The target is the DNA mismatch repair protein MutT from Micrococcales, or possibly one domain of it.

Target sequence: MVAHPALIPASYVYLRRRGDGGRVEVLLQQRANTGYRDGHWVAGAAGHVDLGEAARHAAVREAREELGVRIAPEDLALLTVMQRTDGTDAPIEQRVDWFWCADRWEGEPRIVEPHKCAGLDWFALDALPAPIPDYERHVIAALGGAPLDLDSTWRHRAEP

Starting minibinder sequence: HRLTPAERRHRDYLEPRLSRLIRVLERSLAAARRDGADPEVVQELEIALRLAREAFYEEVILKQ

The two are predicted to dock like this:
């Protein structure tokens, strides 16, 4: 209330494919040695929006930097935007996140920065790994082809 | 281009969320300016607001 937190803009990229039996799969990376949510499975690529950069182009840049793939900007679909907090005043937890999905890209996803990423794998939406941050689990659930329900709650603050 | 039913539902999902986000950011920015918050805080709020307005334009206005 009294504080004026900065809201850190970031883009999150979910690569989506059809696996065996037609199951929808998502590419997730496991964070390591980053100092934030290490050990969690998260979007295949993500990062802060740079100064002067559109959130869509940040998604393209992060996919290249973290996965080594090229996504045409028009092949990114915006899933949602979420103002997010964990209820503390910690600056890193005051976020505005853009969540993107792509169904096609050029190149084969790989771990470009192995010191920051302990794993990279495809998961069926009904067999997701753990742990995944709550806000990402909410978004990942929408990848199954159904649009987000109009009654869906978006999170802009998590209670302690 | 005509939107599919799923695309219309998604636009209708995004519109109120993006509208609310824009209003929250406008209020936060106004309060930060009024209270003399650090320039970096003001700048980040300005950037977030611009990005939210861009998303609203792309996902709602252009998909009317």
């Amino acid at each position: 209330m009294v504080a004026h937190p900065a809201l850190i803009p970031a883009s999150y990229v979910y690569l989506r494919r059809r696996g065996d039996g037609g199951r929808v799969e998502v590419l997730l990376q496991q964070r390591a040695n980053t100092g934030y949510r290490d050990g969690h499975w998260v979007a295949g690529a993500a990062g802060h929006v740079d100064l002067g950069e559109a959130a869509r182009h940040a998604a393209v840049r992060e996919a290249r930097e973290e996965l080594g793939v090229r996504i045409a900007p028009e092949d990114l679909a915006l899933l949602t935007v979420m103002q997010r907090t964990d209820g503390t005043d910690a600056p890193i937890e005051q976020r505005v996140d853009w969540f993107w999905c792509a169904d096609r890209w050029e190149g084969e996803p790989r771990i470009v920065e192995p010191h920051k990423c302990a794993g990279l794998d495809w998961f069926a939406l009904d067999a997701l790994p753990a742990p995944i941050p709550d806000y990402e689990r909410h978004v990942i659930a929408a990848l199954g082809g159904a649009p987000l329900d109009l009654d869906s709650t978006w999170r802009h603050r998590a209670e302690p | 281009h005509r939107l599919t039913p799923a695309e219309r539902r998604h636009r209708d999902y995004l519109e109120p969320r993006l509208s609310r986000l824009i209003r929250v950011l406008e209020r936060s920015l106004a309060a930060a300016r009024r209270d003399g918050a650090d320039p970096e805080v003001v700048q980040e709020l300005e950037i977030a607001l611009r990005l939210a307005r861009e998303a609203f334009y792309e996902e709602v206005i252009l998909k009317q």

All structures and binding effects here are computed rather than measured, and they may be mistaken.

## Mutant 1: Asp35→Tyr

Asp35, in the binder's first helix, lies against target His4 and hydrogen-bonds to it. For the Asp35→Tyr variant, binding probably deteriorates sharply from the starting design, our baseline. No reliable docking emerges. The large ring may be hard to accommodate here, so we cannot assume the hydrogen bond is what matters.

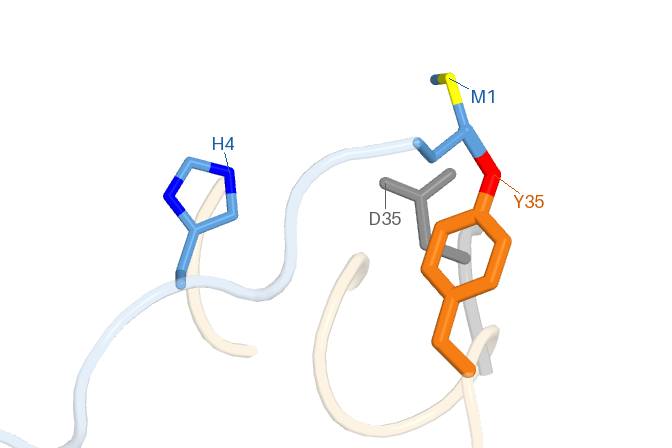
Binder Asp35→Tyr, with the old side chain gray, the new one orange, and target Met1 and His4 blue. Dashes in these pictures mark polar contacts in a single prediction; the description keeps to bonds found in a majority of the models.

## Mutant 2: Ala32→Phe

A turn earlier, binder Ala32 also rests on target His4. The Ala32→Phe form is predicted to perform far worse than the baseline. Its placement on the target becomes uncertain, likely because a space suited to a methyl group cannot take a phenyl ring.

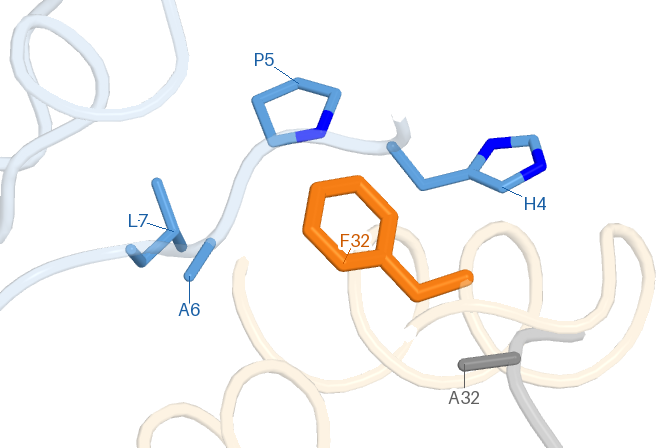
Ala32→Phe beside target His4, Pro5, Ala6 and Leu7.

## Mutant 3: Arg20→Lys

Arg20, in binder helix 1, has no lasting contact with the target. Compared with the baseline, the binder carrying Arg20→Lys shows a gain in predicted affinity. Lys20 forms a salt bridge with target Asp151. The charge is unchanged, so the shorter side chain presumably positions it better. This mutant becomes the baseline.

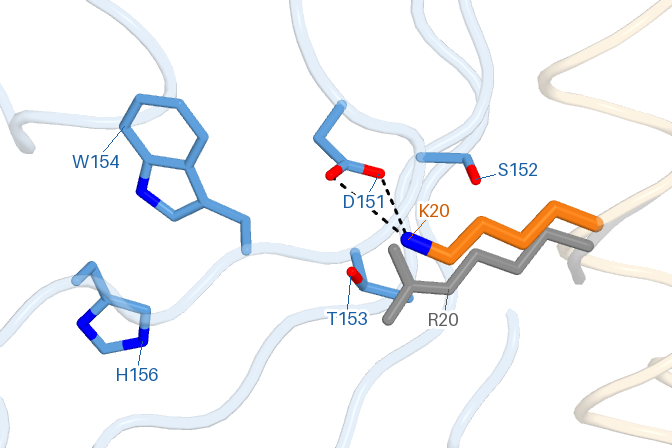
Arg20→Lys with target Asp151, Ser152 and Thr153.

## Mutant 4: Leu21→Lys

Next door, binder Leu21 sits against Val81 on a target strand. With Leu21→Lys, computed affinity falls steeply. The mutant has no convincing bound arrangement, and I suspect the cost is burying a charge against a hydrophobic surface.

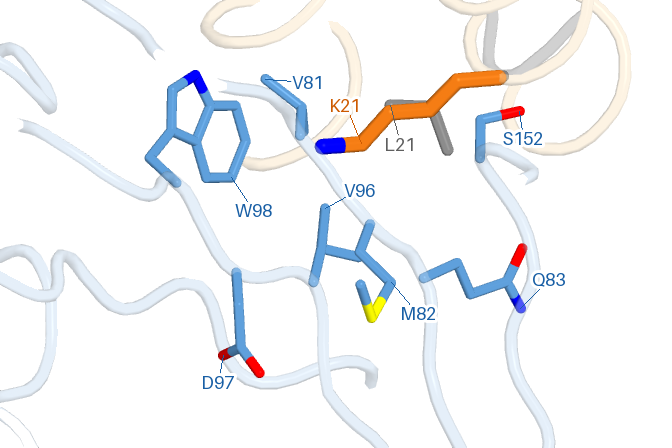
Leu21→Lys laid onto the earlier design's pose, near target Val81, Val96 and Trp98.

## Mutant 5: Glu44→Asp, Glu58→Asp and Glu59→Gln

In binder helix 2, Glu44 touches target Ala6, Glu58 forms a salt bridge with target Arg56, and Glu59 leans on target Leu78. Following Glu44→Asp, Glu58→Asp and Glu59→Gln, this binder is expected to bind much less tightly.

The binder shifts, with Asp44 now pairing with target Arg56 and touching Trp100, while positions 58 and 59 disengage. Binder Tyr13, Leu21 and Ala32 lose their packing against target Thr80, Val81 and His4, respectively. Trimming the reach and charge at the helix's end may let Arg56 change partners, but no substitution is tested alone.

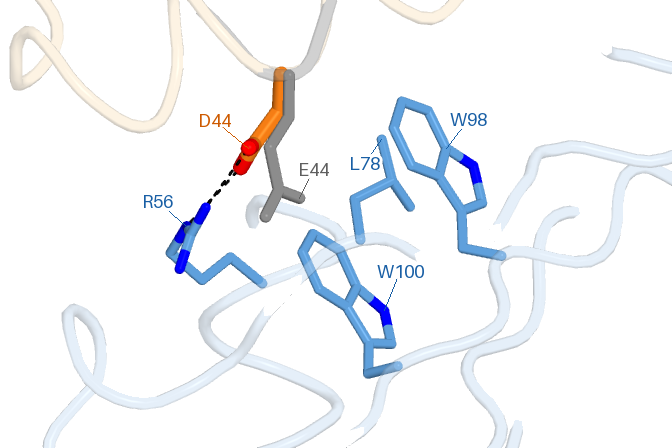
Glu44→Asp, with the old binder laid onto the new pose, near target Arg56 and Trp100.

## Mutant 6: Gln43→Leu

Gln43, in binder helix 2, only grazes target Leu51. For the Gln43→Leu variant, predicted binding persists essentially unchanged. The leucine finds no consistent partner, suggesting that the position is too peripheral to reward hydrophobicity. The baseline keeps glutamine.

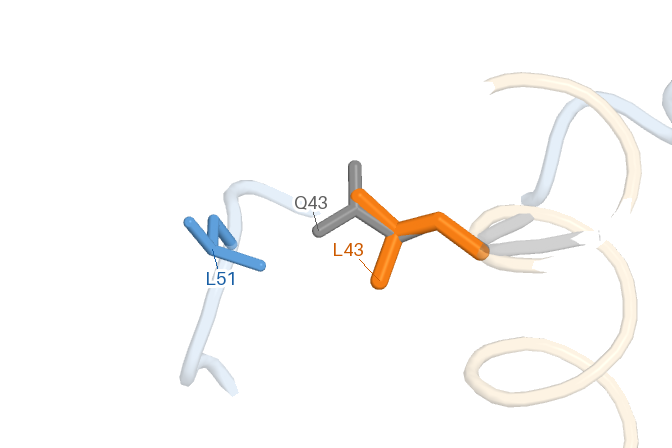
Gln43→Leu with target Leu51.

## Mutant 7: Tyr13→Phe

Tyr13, in binder helix 1, lies against target Thr80, Leu148 and Asp149, and hydrogen-bonds to Thr80 and the Leu150 backbone. The Tyr13→Phe form is modelled as performing worse than the baseline. Only the Leu148 contact survives. The missing hydroxyl probably both supplies the hydrogen bonds and holds the ring in place.

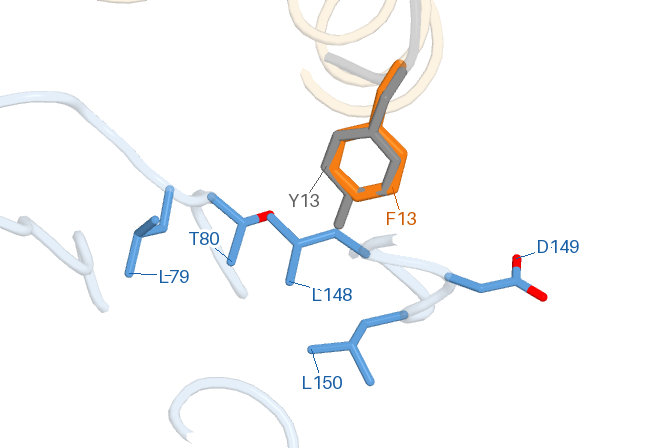
Tyr13→Phe among target Thr80, Leu148, Asp149 and Leu150.

## Mutant 8: Ala37→Gly

Ala37, in the loop between the binder's helices, touches target His4. Relative to the baseline, the Ala37→Gly binder shows a loss of computed affinity. Glycine does not maintain the contact, as one would expect without the methyl group, and it may loosen the loop too.

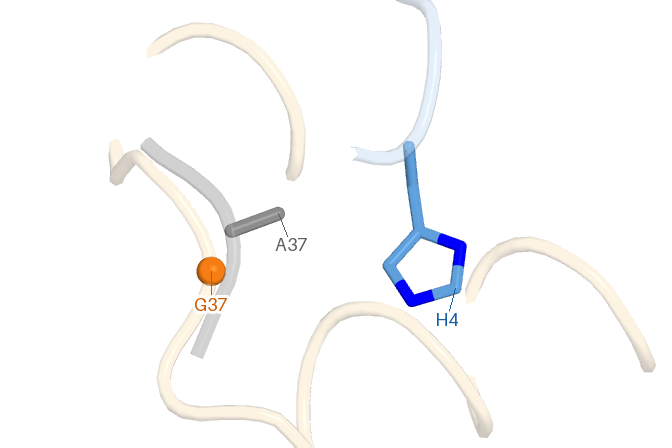
Ala37→Gly beside target His4.

## Mutant 9: Ala55→Phe

Ala55, in binder helix 2, is just within reach of target Leu78 and Trp98. With Ala55→Phe, predicted affinity drops a long way. No well-defined complex results. Although the neighbours are hydrophobic, the gap is probably too narrow for a ring.

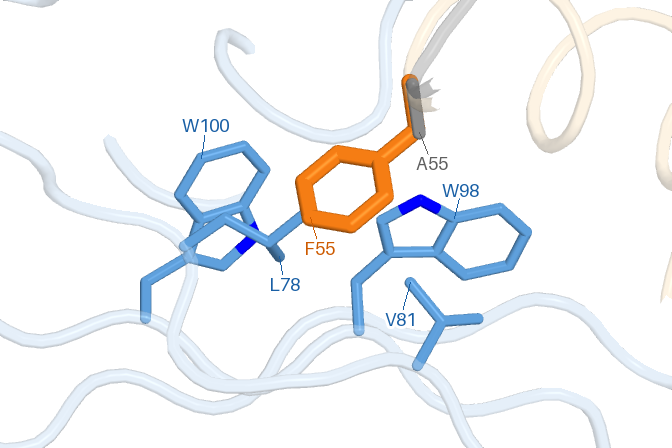
Ala55→Phe superposed on the earlier design's pose, with target Leu78, Val81, Trp98 and Trp100.

## Mutant 10: His10→Phe, Asp35→His and Ala48→Val

In binder helix 1, His10 hydrogen-bonds to the backbone of target Leu78 and Leu79 and rests on Leu79, while Asp35 engages target His4. Ala48, in helix 2, skims target Pro9, Val96 and Trp98. Following His10→Phe, Asp35→His and Ala48→Val, the binder is predicted to hold on far less tightly.

It cannot be docked with any certainty. Phenylalanine cannot make His10's hydrogen bonds, which is a plausible cause, but either of the other substitutions could be responsible.

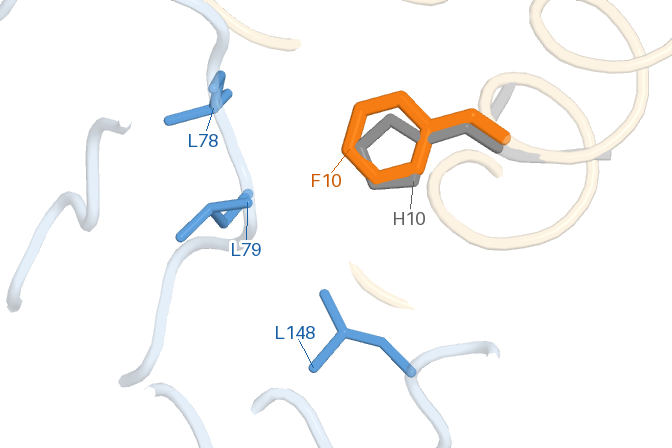
His10→Phe laid onto the earlier design's pose, near target Leu78, Leu79 and Leu148.

## Mutant 11: Arg50→Tyr

Arg50, in binder helix 2, brushes Gly52 and Glu53 in a target loop. For the Arg50→Tyr variant, modelled binding deteriorates severely. The binding mode is left unresolved. Such light contacts do not explain so large an effect, though lost attraction to Glu53 might contribute.

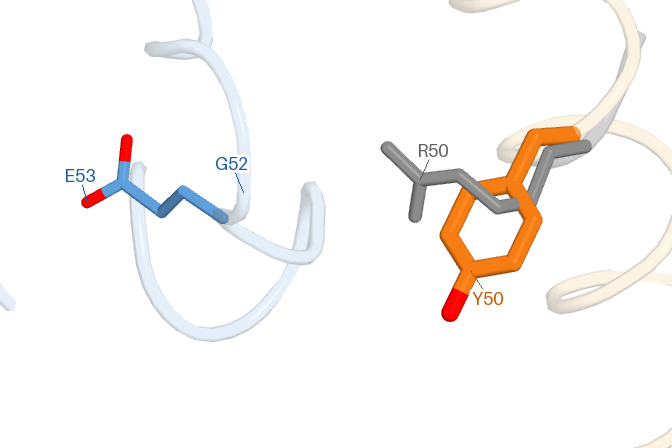
Arg50→Tyr beside target Gly52 and Glu53.

## Mutant 12: Arg9→Gln, Gly36→His and Val41→Leu

Binder Arg9, in helix 1, scarcely reaches target Pro147, and Gly36, in the binder's loop, has no regular partner. Val41, in helix 2, nestles against target His4, Pro5 and Ala6. The form with Arg9→Gln, Gly36→His and Val41→Leu is predicted to perform much worse than the baseline.

There is no dependable complex to inspect. Leucine might crowd the target's N-terminal segment, or losing glycine might strain the turn, but the effects cannot be separated.

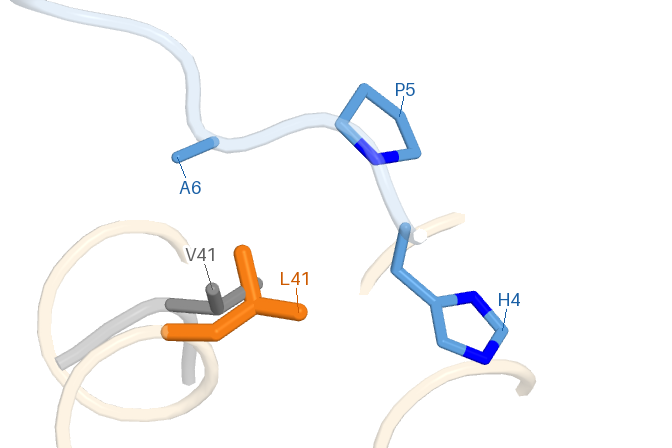
Val41→Leu with target His4, Pro5 and Ala6.

## Mutant 13: Ala48→Asn

Binder Ala48 makes only glancing contact with target Pro9, Val96 and Trp98. Compared with the baseline, the binder carrying Ala48→Asn shows a gain in computed affinity.

Asn48 hydrogen-bonds to the backbone of target Leu7 and sits against Val96. Elsewhere, binder Leu14 meets target Leu78, and binder Leu18 and Ala55 meet target Trp98. A compact amide can suit a hydrophobic neighbourhood if it finds a backbone partner, and here it seems to seat both helices better. Asn48 joins Lys20 in the baseline.

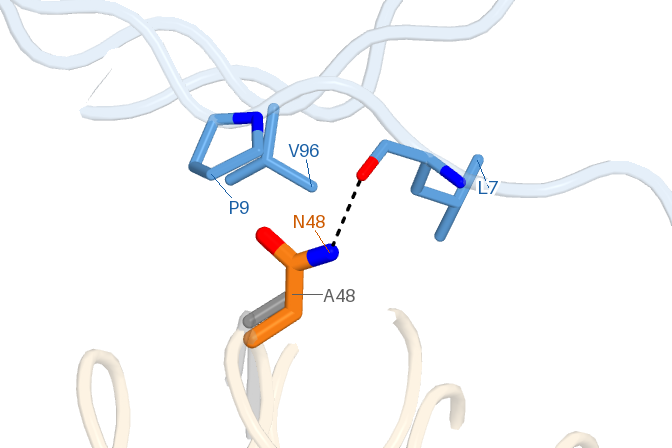
Ala48→Asn among target Leu7, Pro9 and Val96.

## Mutant 14: Leu14→Met

Leu14, in binder helix 1, now rests on target Leu78. With Leu14→Met, predicted affinity falls. Yet methionine keeps Leu78 and adds target Thr80, while binder Tyr13 gains packing against target Leu150. The contacts do not account for the loss; ordering a more flexible side chain may cost more than they return.

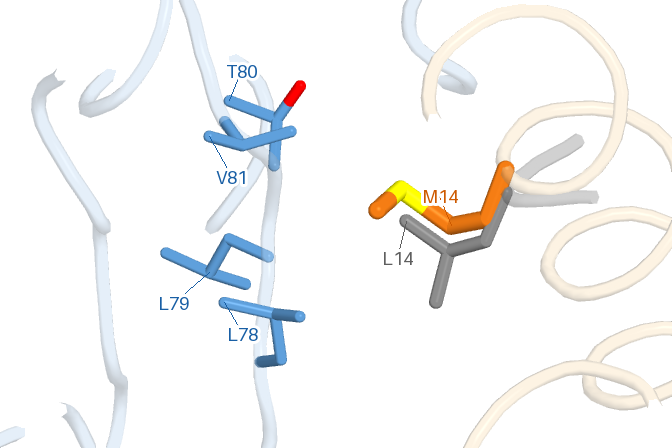
Leu14→Met along target Leu78, Leu79, Thr80 and Val81.

## Mutant 15: Leu45→Glu

Leu45, in binder helix 2, makes hydrophobic contact with target Leu7. Following Leu45→Glu, the binder is expected to bind less tightly. Glutamate gives up Leu7 and merely grazes target Pro5, probably because a carboxylate prefers water to this nonpolar patch.

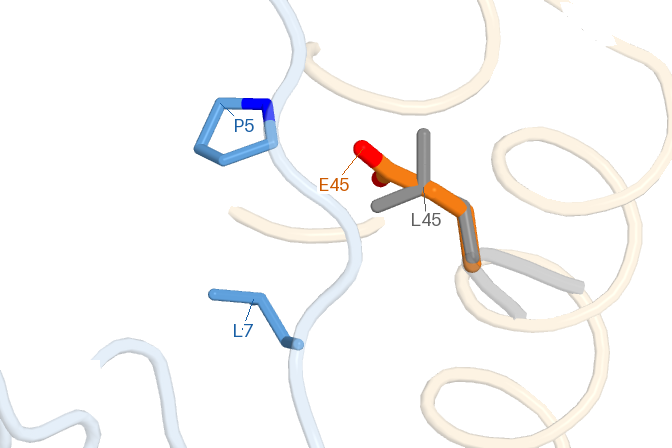
Leu45→Glu near target Pro5 and Leu7.

## Mutant 16: Ser28→Tyr, Glu44→Ser and Leu45→Tyr

Ser28, in binder helix 1, makes no sustained contact, while binder Glu44 and Leu45 touch target Ala6 and Leu7, respectively. For the variant with Ser28→Tyr, Glu44→Ser and Leu45→Tyr, predicted binding improves.

Tyr28 reaches target Leu7 and Gln83, hydrogen-bonding to the latter. Ser44 retains Ala6 and hydrogen-bonds to the Leu7 backbone. Tyr45 covers target Pro5 and Leu7 and hydrogen-bonds to the Pro5 backbone. Together they appear to pin down the target's N-terminal segment, though none can be credited alone. All three enter the baseline.

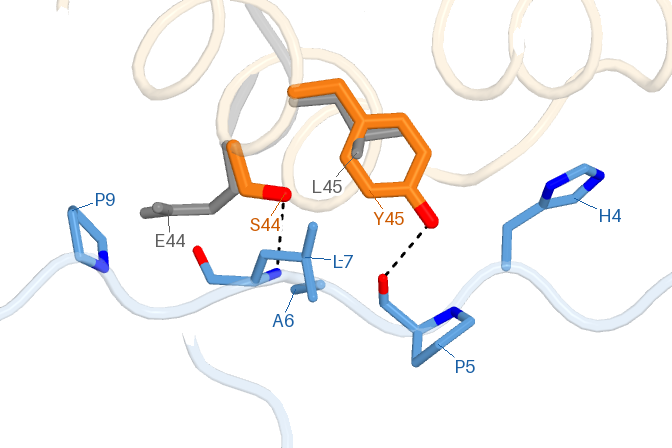
Leu45→Tyr and Glu44→Ser alongside target Pro5, Ala6 and Leu7.

## Mutant 17: Asp35→Leu

Binder Asp35 still touches and hydrogen-bonds to target His4. The Asp35→Leu form is predicted to perform on a par with the baseline. Leu35 contacts target Met1 instead. His4 leaves binder Ala32, Ala37 and Val41 for Tyr28 and Tyr45, with Tyr45 hydrogen-bonding to its backbone. This rearrangement may offset the lost contacts, so aspartate looks dispensable in this background. The baseline nevertheless retains it.

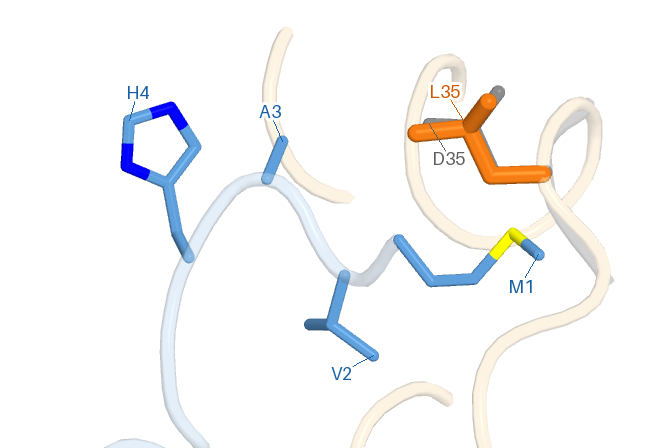
Asp35→Leu beside target Met1, Val2, Ala3 and His4.

## Mutant 18: Glu59→Arg

Glu59, late in binder helix 2, now forms a salt bridge with target Arg56 and leans on Leu78. Relative to the baseline, the Glu59→Arg binder shows a loss of predicted affinity. Arg59 puts a positive charge beside Arg56, so repulsion likely replaces attraction. Elsewhere, binder Tyr13 gains a hydrogen bond to the target's Leu150 backbone, and binder Leu21 loses target Trp98. Glutamate stays.

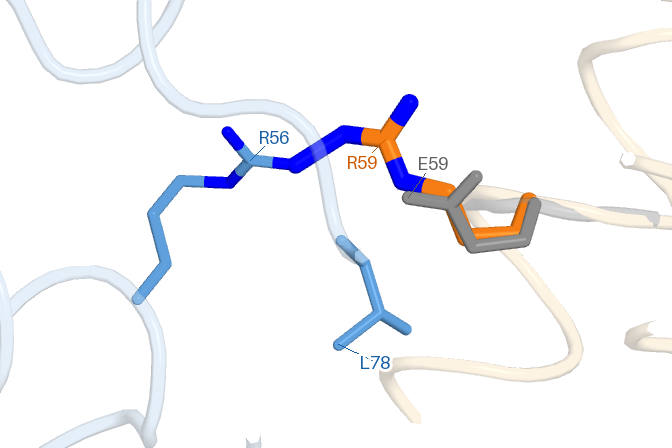
Glu59→Arg with target Arg56 and Leu78.

## What the target wants from a binder

The best design is mutant 16, which carries Arg20→Lys, Ser28→Tyr, Glu44→Ser, Leu45→Tyr and Ala48→Asn. It is predicted to bind far better than the starting design, with a confidently modelled interface.

Final sequence: HRLTPAERRHRDYLEPRLSKLIRVLERYLAAARRDGADPEVVQSYEINLRLAREAFYEEVILKQ

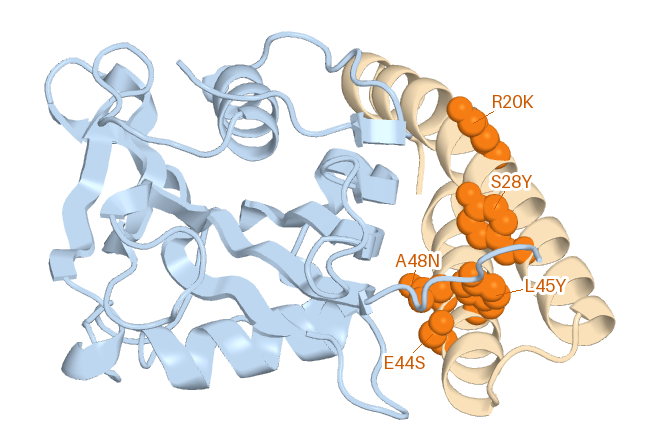
The final complex, with the target pale blue, the binder pale orange and the side chains that differ from the start as orange spheres.

Over the target's strands, the predictions favor a close-fitting aliphatic surface. Binder Leu14, Leu18, Leu21, Leu51 and the small Ala55 cover target Leu78, Val81, Val96 and Trp98. Along the target's N-terminal segment, they favor side chains that combine packing with hydrogen bonds, often to backbone: binder Asn48 and, as a group, Tyr28, Ser44 and Tyr45. Near target His4, they prefer alanine at binder positions 32 and 37, while position 35 accepts aspartate or leucine.

Around this core, they favor matched polar groups. Binder Tyr13 does better with its hydroxyl toward target Thr80, and binder His10 bonds to the same strand's backbone. Binder Arg17 pairs with target Asp149, though it is never varied. Lysine is preferred at position 20, where its final partner is target Thr153 rather than Asp151, and binder Glu58 and Glu59 complement target Arg56.

The predictions argue against charge at binder positions 21 and 45, a positive side chain at 59, methionine at 14, glycine at 37, and large aromatic rings at 32, 35, 50 and 55.